# Tuning a minibinder against a Bacillaceae kinase

The target was a kinase from Bacillaceae, possibly one domain of the full protein: MENFKSISVTRTKGSKSLKISNPTSYKVIGQGKQGAVFQLTPQKCVKIFANPKQAKKEIRIMKELEGLPFMPKTFETGTNYIVMEFVKGVPIDQYLKEKGTLSNSLTKQIIVLVKAMKQYNKTNVENKHVLVTEEGVVKKIDHGSKHFIDNRNSVPYKIFRTLDKLDLLDTFLDQVKEIEPQLYEDWKKKIRNSR

The starting design was an 84-residue minibinder: MTYAEQYFQGLVRGWNRYLERVRAGEDESLLIAAEDPIKSAIDDLEAHIYMYKKAIGDSVEPDQQEELDRHYSYIDYLKRNFLN

Folding the sequences together gives this model.
């Protein structure tokens, strides 16, 4: 097996793009401002960071959330990298559009995700970062992004809008009302009062 | 404060803190953690106003109209000054 540690990911001062030197056959499967993701096996990938301080931040968050059902498994970490589960799934909006229905199980997983993300000011999660596997399991990817807006709202407005456009919001809210009635009432009040 | 007011004030504070750190010579890669934070902020405001409009319905009271206008004003400001 080739050594992914030979891959170099750097950022030139003043440049918004990464400079990648990849002497391996590992395929790049994602690239952002912090680093790049390479597929190691069908089940594993590695995120390699240009700045070790960003790696440390993402590692801390992943360790704090370890064991939650929506978290990819972490296999190995280092100064500038994280080896983790490669998640096979589609974005949640695509999944729901294809299914046309919303299971009670999926609603429960969304509730768990949103409540966990609240502590990081990320309750309003991006559809592209919430995947659903073939087995119907929710997985949240990309945990290193810092939200530089200090806004502690608890309502997942982007998910609500997506559900409404798919004619699934009433179904979702009815299920939330059954599962966590206090959360349902809190969300309804905040939306109505623009809070 | 309402959602839009809190959100916009938070955005201004965060952006000013970012600029101060850049002027002080900090590595921008440590400061730009989120991809396209302005686009994300606009979409956050748009998602909120979408749900707010649905909740209040067609009989809009003056304070509700003021809140709608505030959202539109902030969204327009962000688009014109940061995405042009």
């Amino acid at each position: 097996m080739e050594n992914f540690k030979s891959i170099s990911v750097t950022r030139t001062k003043g440049s918004k793009s990464l400079k990648i030197s990849n002497p391996t056959s590992y395929k790049v499967i994602g690239q952002g401002k912090q680093g790049a993701v390479f597929q190691l096996t069908p089940q594993k990938c590695v995120k390699i960071f240009a700045n070790p301080k960003q790696a440390k931040k993402e590692i801390r968050i992943m360790k704090e959330l370890e064991g939650l059902p929506f978290m990819p498994k972490t296999f190995e970490t280092g100064t500038n990298y994280i080896v983790m589960e490669f998640v096979k799934g589609v974005p949640i909006d695509q999944y729901l559009k294809e299914k046309g229905t919303l299971s009670n199980s999926l609603t429960k997983q969304i509730i768990v995700l949103v409540k966990a993300m609240k502590q990081y000011n990320k309750t309003n999660v991006e559809n592209k970062h919430v995947l659903v596997t073939e087995e119907g399991v929710v997985k949240k990817i990309d945990h290193g992004s810092k939200h530089f807006i200090d806004n502690r709202n608890s309502v997942p407005y982007k998910i609500f809008r997506t559900l409404d456009k798919l004619d699934l919001l009433d179904t979702f809210l009815d299920q939330v009302k059954e599962i966590e009635p206090q959360l349902y009432e809190d969300w309804k009040k905040k939306i109505r009062n623009s809070r | 404060m309402t959602y839009a007011e809190q959100y916009f004030q938070g955005l201004v504070r965060g952006w000013n803190r970012y600029l101060e750190r850049v002027r002080a010579g900090e590595d921008e890669s440590l400061l730009i953690a989120a991809e396209d934070p302005i686009k994300s902020a606009i979409d956050d405001l748009e998602a909120h106003i979408y749900m707010y409009k649905k909740a209040i319905g067609d009989s809009v009271e003056p304070d509700q109209q003021e809140e709608l206008d505030r959202h539109y004003s902030y969204i327009d400001y962000l688009k014109r000054n940061f995405l042009n």

The binder's second helix lay across a helical stretch of the kinase, where charged K158, R161, D164 and K165 sat alongside the greasier Y157, F160 and L169. Its first helix met a target loop carrying F148 and I149, and its N-terminus reached the target's tail at S194 and R195.

Every structure here was predicted, and every verdict on binding came from scoring those models rather than from measurement. Each mutant carried one substitution in the binder and was compared with the reference, the best design up to that point.

## 1. D44N

D44, on the binder's second helix, made a hydrogen bond to the target's N124 and a salt bridge to K158. With asparagine there, the modelled interface held level. N44 hydrogen-bonded to both partners, so a neutral amide apparently sufficed in place of the charge. The starting design remained the reference.

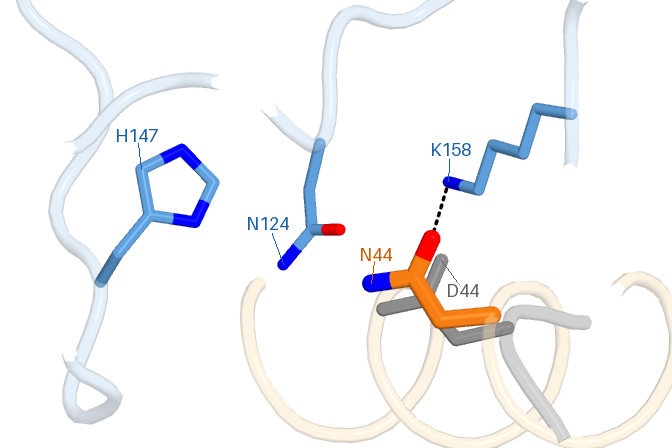
D44N beside N124, H147 and K158, with the old side chain in gray, the new one in orange and target residues in blue. Dashes in these pictures mark polar contacts in a single prediction; some don't hold up in repeat predictions, and the text doesn't count them.

## 2. D43W

One position earlier, D43 formed salt bridges with the target's K158 and R161, although it also lay near the like-charged E126. The tryptophan mutant underperformed in silico and was dropped. W43 rested against Y157, K158 and R161, but the salt bridges were gone and the binder shifted on the target. A bulky, uncharged ring was probably a poor trade for a small acid facing basic residues.

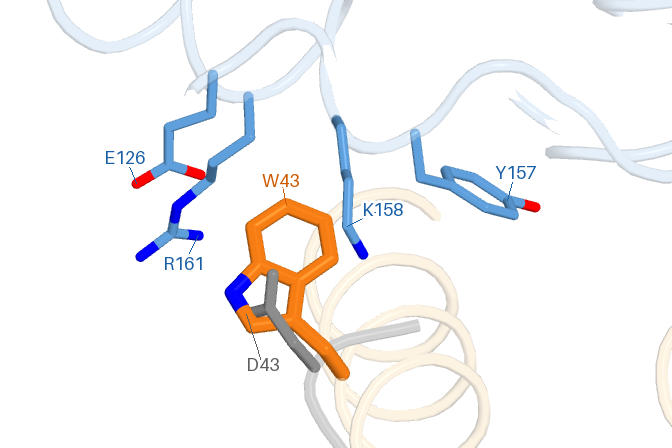
D43W with target residues E126, Y157, K158 and R161.

## 3. Y50L

Further along the second helix, Y50 lay against the target's R161, D164 and K165 and hydrogen-bonded to D164. The modelled interface deteriorated sharply with leucine, so tyrosine stayed. L50 still touched R161 and D164, but it no longer reached K165 and had no hydroxyl to offer. This charged patch seemed to need more than a hydrocarbon surface.

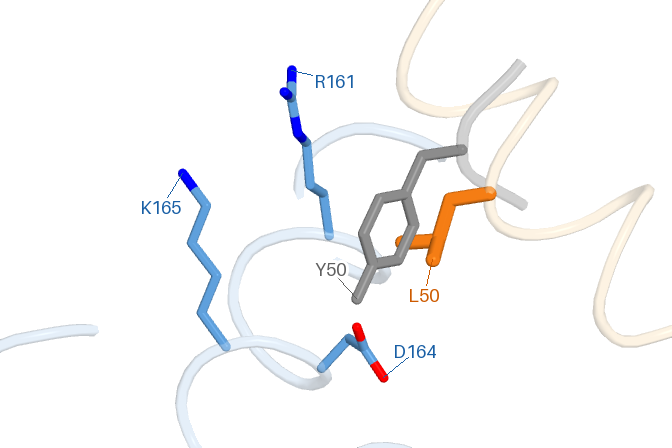
Y50L with target residues R161, D164 and K165.

## 4. L30Q

L30, near the start of the second helix, only grazed the target's N51 and Q54. The calculation was indifferent to glutamine, and the reference stood. Q30 just brushed N51, suggesting that the position was too peripheral for polarity to matter much.

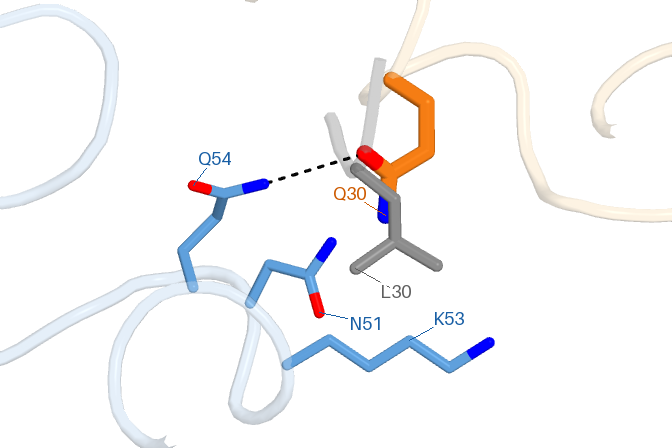
L30Q with target residues N51, K53 and Q54.

## 5. D44E

This substitution lengthened the acid that paired with the target's N124 and K158. The mutant performed on a par with the reference in silico and was not kept. E44 leaned on K158 but made neither the hydrogen bond nor the salt bridge, which implied that both were dispensable.

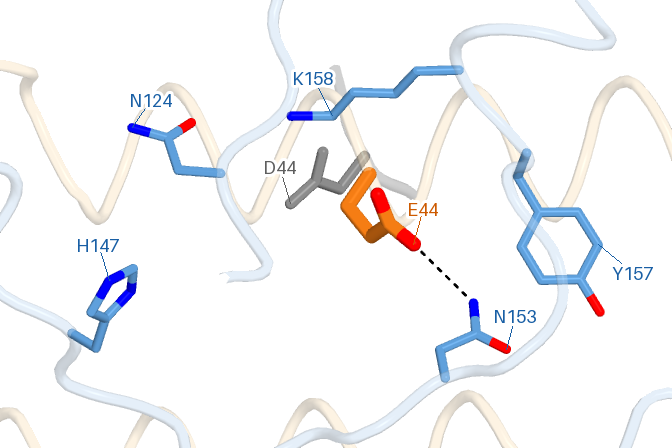
D44E with target residues N124, H147, N153, Y157 and K158.

## 6. E46Y

E46, also on the second helix, had only a glancing contact with the target's R161. Tyrosine left the modelled interface no better or worse, and the reference was retained. Y46 likewise skimmed R161, so the ring appeared to find little new surface to cover.

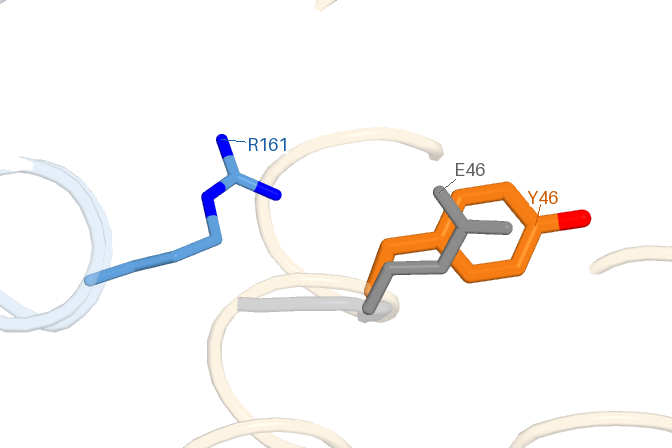
E46Y with target residue R161.

## 7. D44F

Here an aromatic ring replaced D44 and its polar links to the target's N124 and K158. The calculation neither favored nor disfavored it, and aspartate stayed. F44 settled against N124, Y157 and K158. Since an amide, a longer acid and a ring had all been tolerated, the position seemed to demand no particular chemistry.

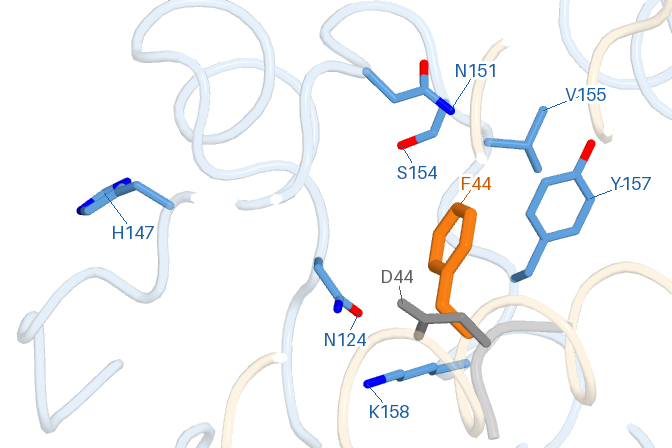
D44F with nearby target residues, including N124, Y157 and K158.

## 8. M1L

At the binder's N-terminus, M1 made a backbone hydrogen bond to the target's R195. Leucine gave much the same result in silico and was set aside. L1 hardly met R195, and elsewhere the salt bridge from binder D43 to target K158 disappeared. Neither link looked essential.

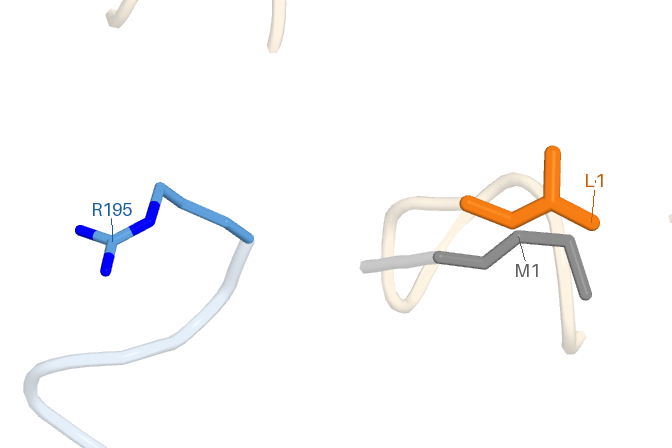
M1L with target residue R195.

## 9. Y7W

Y7, on the first helix, sat against I149 and N151 in the target loop. With tryptophan, the modelled interface neither improved nor deteriorated, leaving the reference in place. W7 made only faint contact with I149 despite its size, so the tyrosine's original packing probably contributed little.

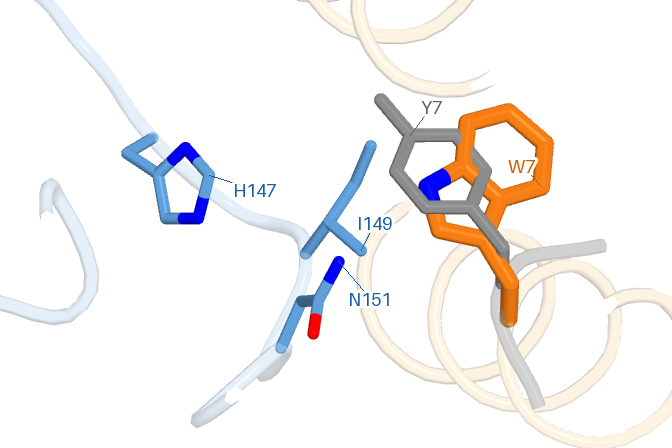
Y7W with target residues H147, I149 and N151.

## 10. V60D

V60, in the loop after the second helix, had no lasting contact with the kinase. The aspartate mutant tied with the reference in silico and was not adopted. D60 also stayed clear of the target, which likely explained why the added charge went unnoticed.

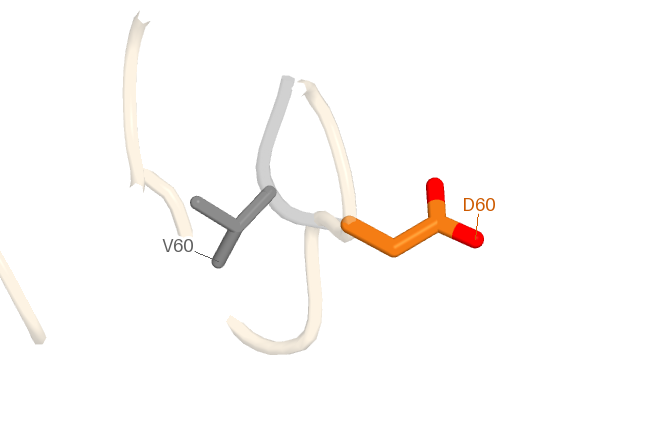
V60D, with the old binder overlaid on the new pose and no target residue close enough to draw.

## 11. Y3F

Y3, at the start of the first helix, touched the target's N153, Y157 and R195, and made a backbone hydrogen bond with S194. Removing its hydroxyl made no real difference to the calculation, and the reference carried on. F3 kept all of these contacts except R195, suggesting that the hydroxyl was expendable.

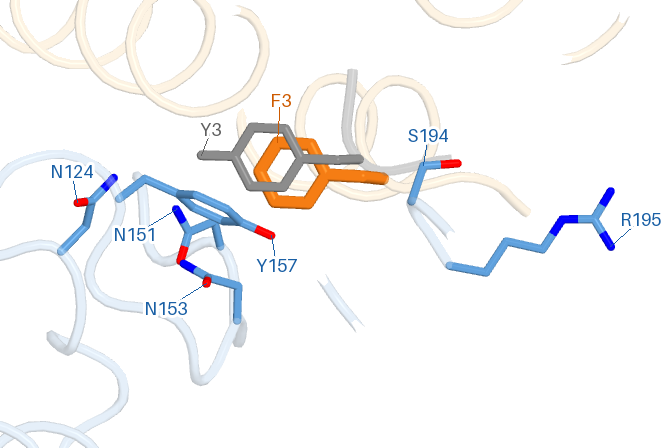
Y3F with nearby target residues, including N153, Y157, S194 and R195.

## 12. Y50W

Tryptophan took the place of the tyrosine that spanned the target's R161, D164 and K165 and hydrogen-bonded to D164. This mutant was strongly disfavored by the calculation and was discarded. W50 reached F160 and L169 while still touching R161 and D164, and the binder's pose moved. Like leucine, it lost both the hydrogen bond and the K165 contact. With smaller and larger residues faring badly, tyrosine's combination of shape and hydroxyl looked important.

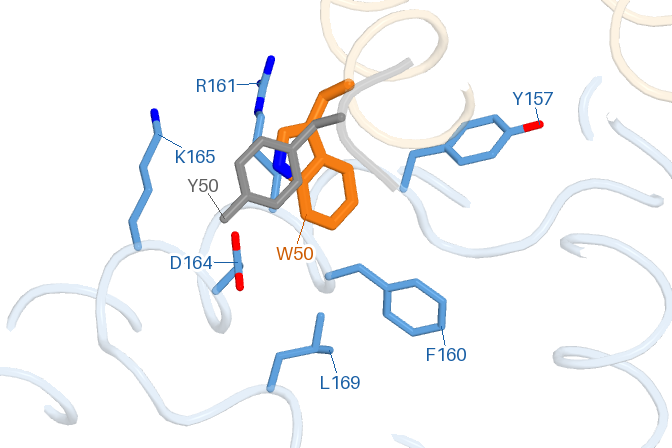
Y50W with target residues Y157, F160, R161, D164, K165 and L169.

## 13. R13H

The binder's R13, on the first helix, had no consistent partner on the target. Histidine left the modelled interface about as good as before and was not carried forward. H13 found no partner either, so in this pose the position apparently added little.

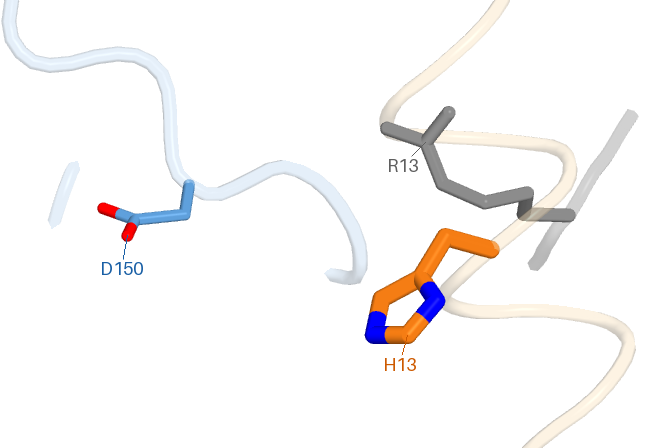
R13H with target residue D150.

## 14. I32E

I32, early in the second helix, rested on the target's K33. In silico, the glutamate mutant roughly matched the reference, which stayed as it was. E32 touched the target's G14 instead of pairing with the lysine. This edge of the interface seemed able to swap one contact for another at little cost.

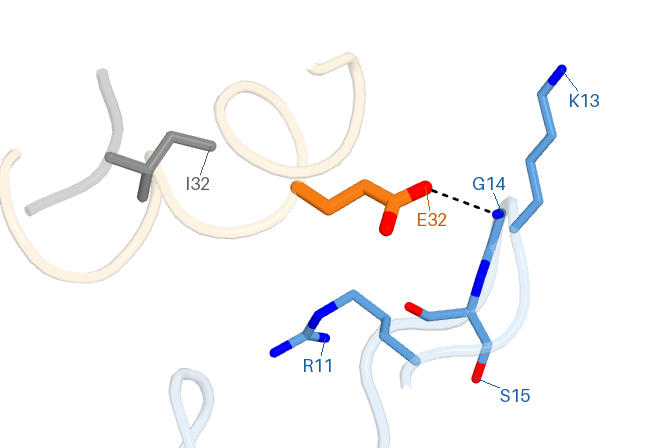
I32E with target residues R11, K13, G14 and S15, with the old binder overlaid on the new pose.

## 15. L31E

Next door on the second helix, L31 made no steady contact with the kinase. The glutamate mutant outperformed the starting design in silico and became the reference.

E31 itself only brushed the target's G14 and K16. The clearer gains were on the first helix, where binder G10 formed a backbone hydrogen bond with target D150, and binder R13 added a salt bridge and a hydrogen bond to that same residue. An acid may have suited the neighborhood of K16 better than leucine did, but the contacts at position 31 did not explain the result by themselves.

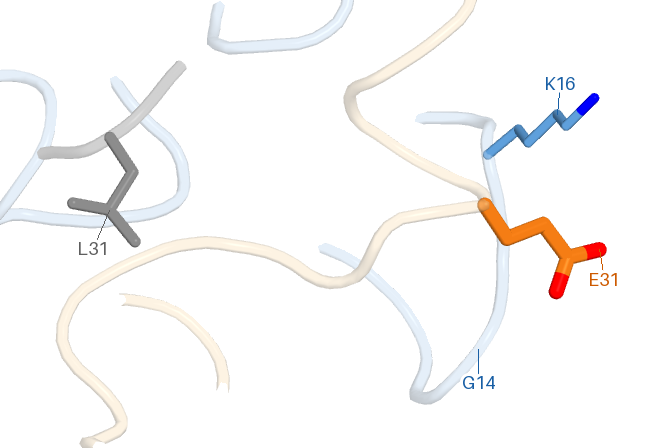
L31E with target residues G14 and K16, with the old binder overlaid on the new pose.

## 16. A41L

In the L31E reference, A41 on the second helix scarcely reached the target's I149. Leucine was favored by the calculation, and the double mutant took over as the reference.

L41 packed against the target's F148, and the larger hydrophobic side chain plausibly covered ring surface that alanine could not reach. The first helix also rearranged its contacts: binder Y3 left Y157 for K189 and K190, and binder A4 gained a backbone hydrogen bond to N193. Some of the benefit may have come from those changes.

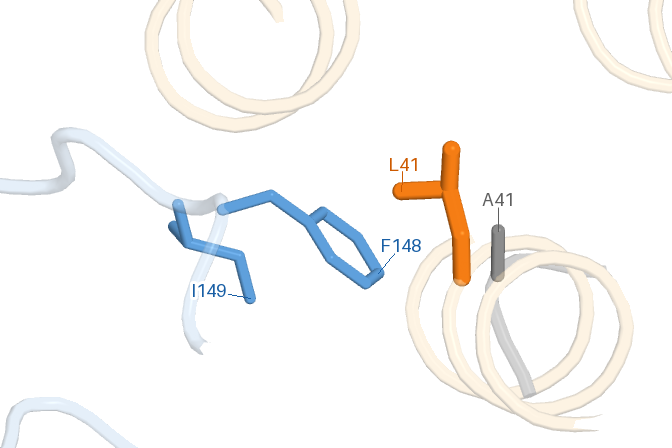
A41L with target residues F148 and I149.

## 17. S29A

S29, in the loop before the second helix, had no regular contact with the target. Adding alanine there to L31E and A41L left the modelled interface essentially unchanged, so serine stayed. A29 barely met the target's Q54, probably too lightly to matter.

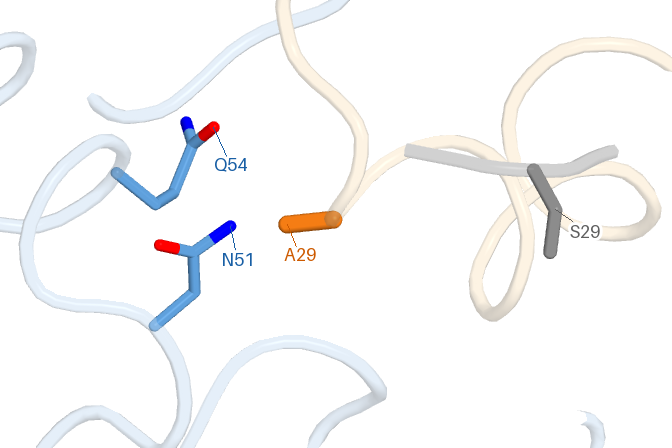
S29A with target residues N51 and Q54, with the old binder overlaid on the new pose.

## The best design and what the target wanted

The best design carried L31E and A41L, and it outperformed the start in silico with a confidently predicted interface: MTYAEQYFQGLVRGWNRYLERVRAGEDESLEIAAEDPIKSLIDDLEAHIYMYKKAIGDSVEPDQQEELDRHYSYIDYLKRNFLN

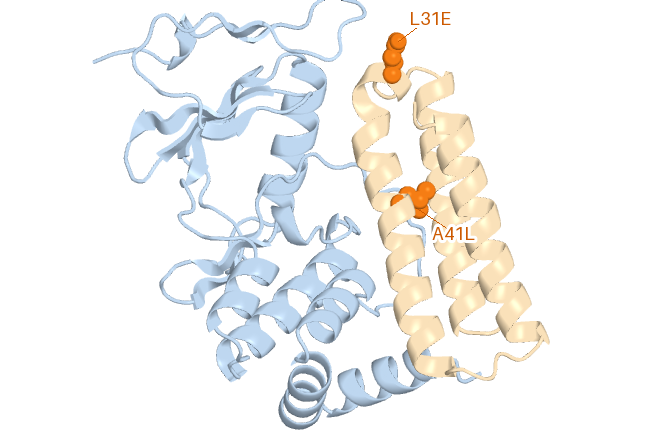
The whole final complex, with the target in pale blue, the binder in pale orange and the side chains that differ from the start as orange spheres.

The predictions favored an interface built on the binder's second helix. Position 50 was the most demanding of those tested, calling for a tyrosine that lay across the target's R161 and K165 and hydrogen-bonded to D164. Position 43 did better with a small acid facing K158 and R161. Around them, binder A47 and M51 packed on target Y157, and binder K54 paired with D164, although these positions were never varied.

The target's F148 offered a hydrophobic anchor, where the calculation preferred leucine to alanine at binder position 41, alongside the binder's W15, Y18 and P37. Glutamate was also favored over leucine at position 31, perhaps indirectly, as it came with a salt bridge between binder R13 and target D150.

Position 44 accepted varied chemistry, and the substitutions tried at the N-terminus and most outlying positions changed little. What the predictions warned against was replacing Y50 with leucine or tryptophan, or trading the acid at position 43 for a bulky ring.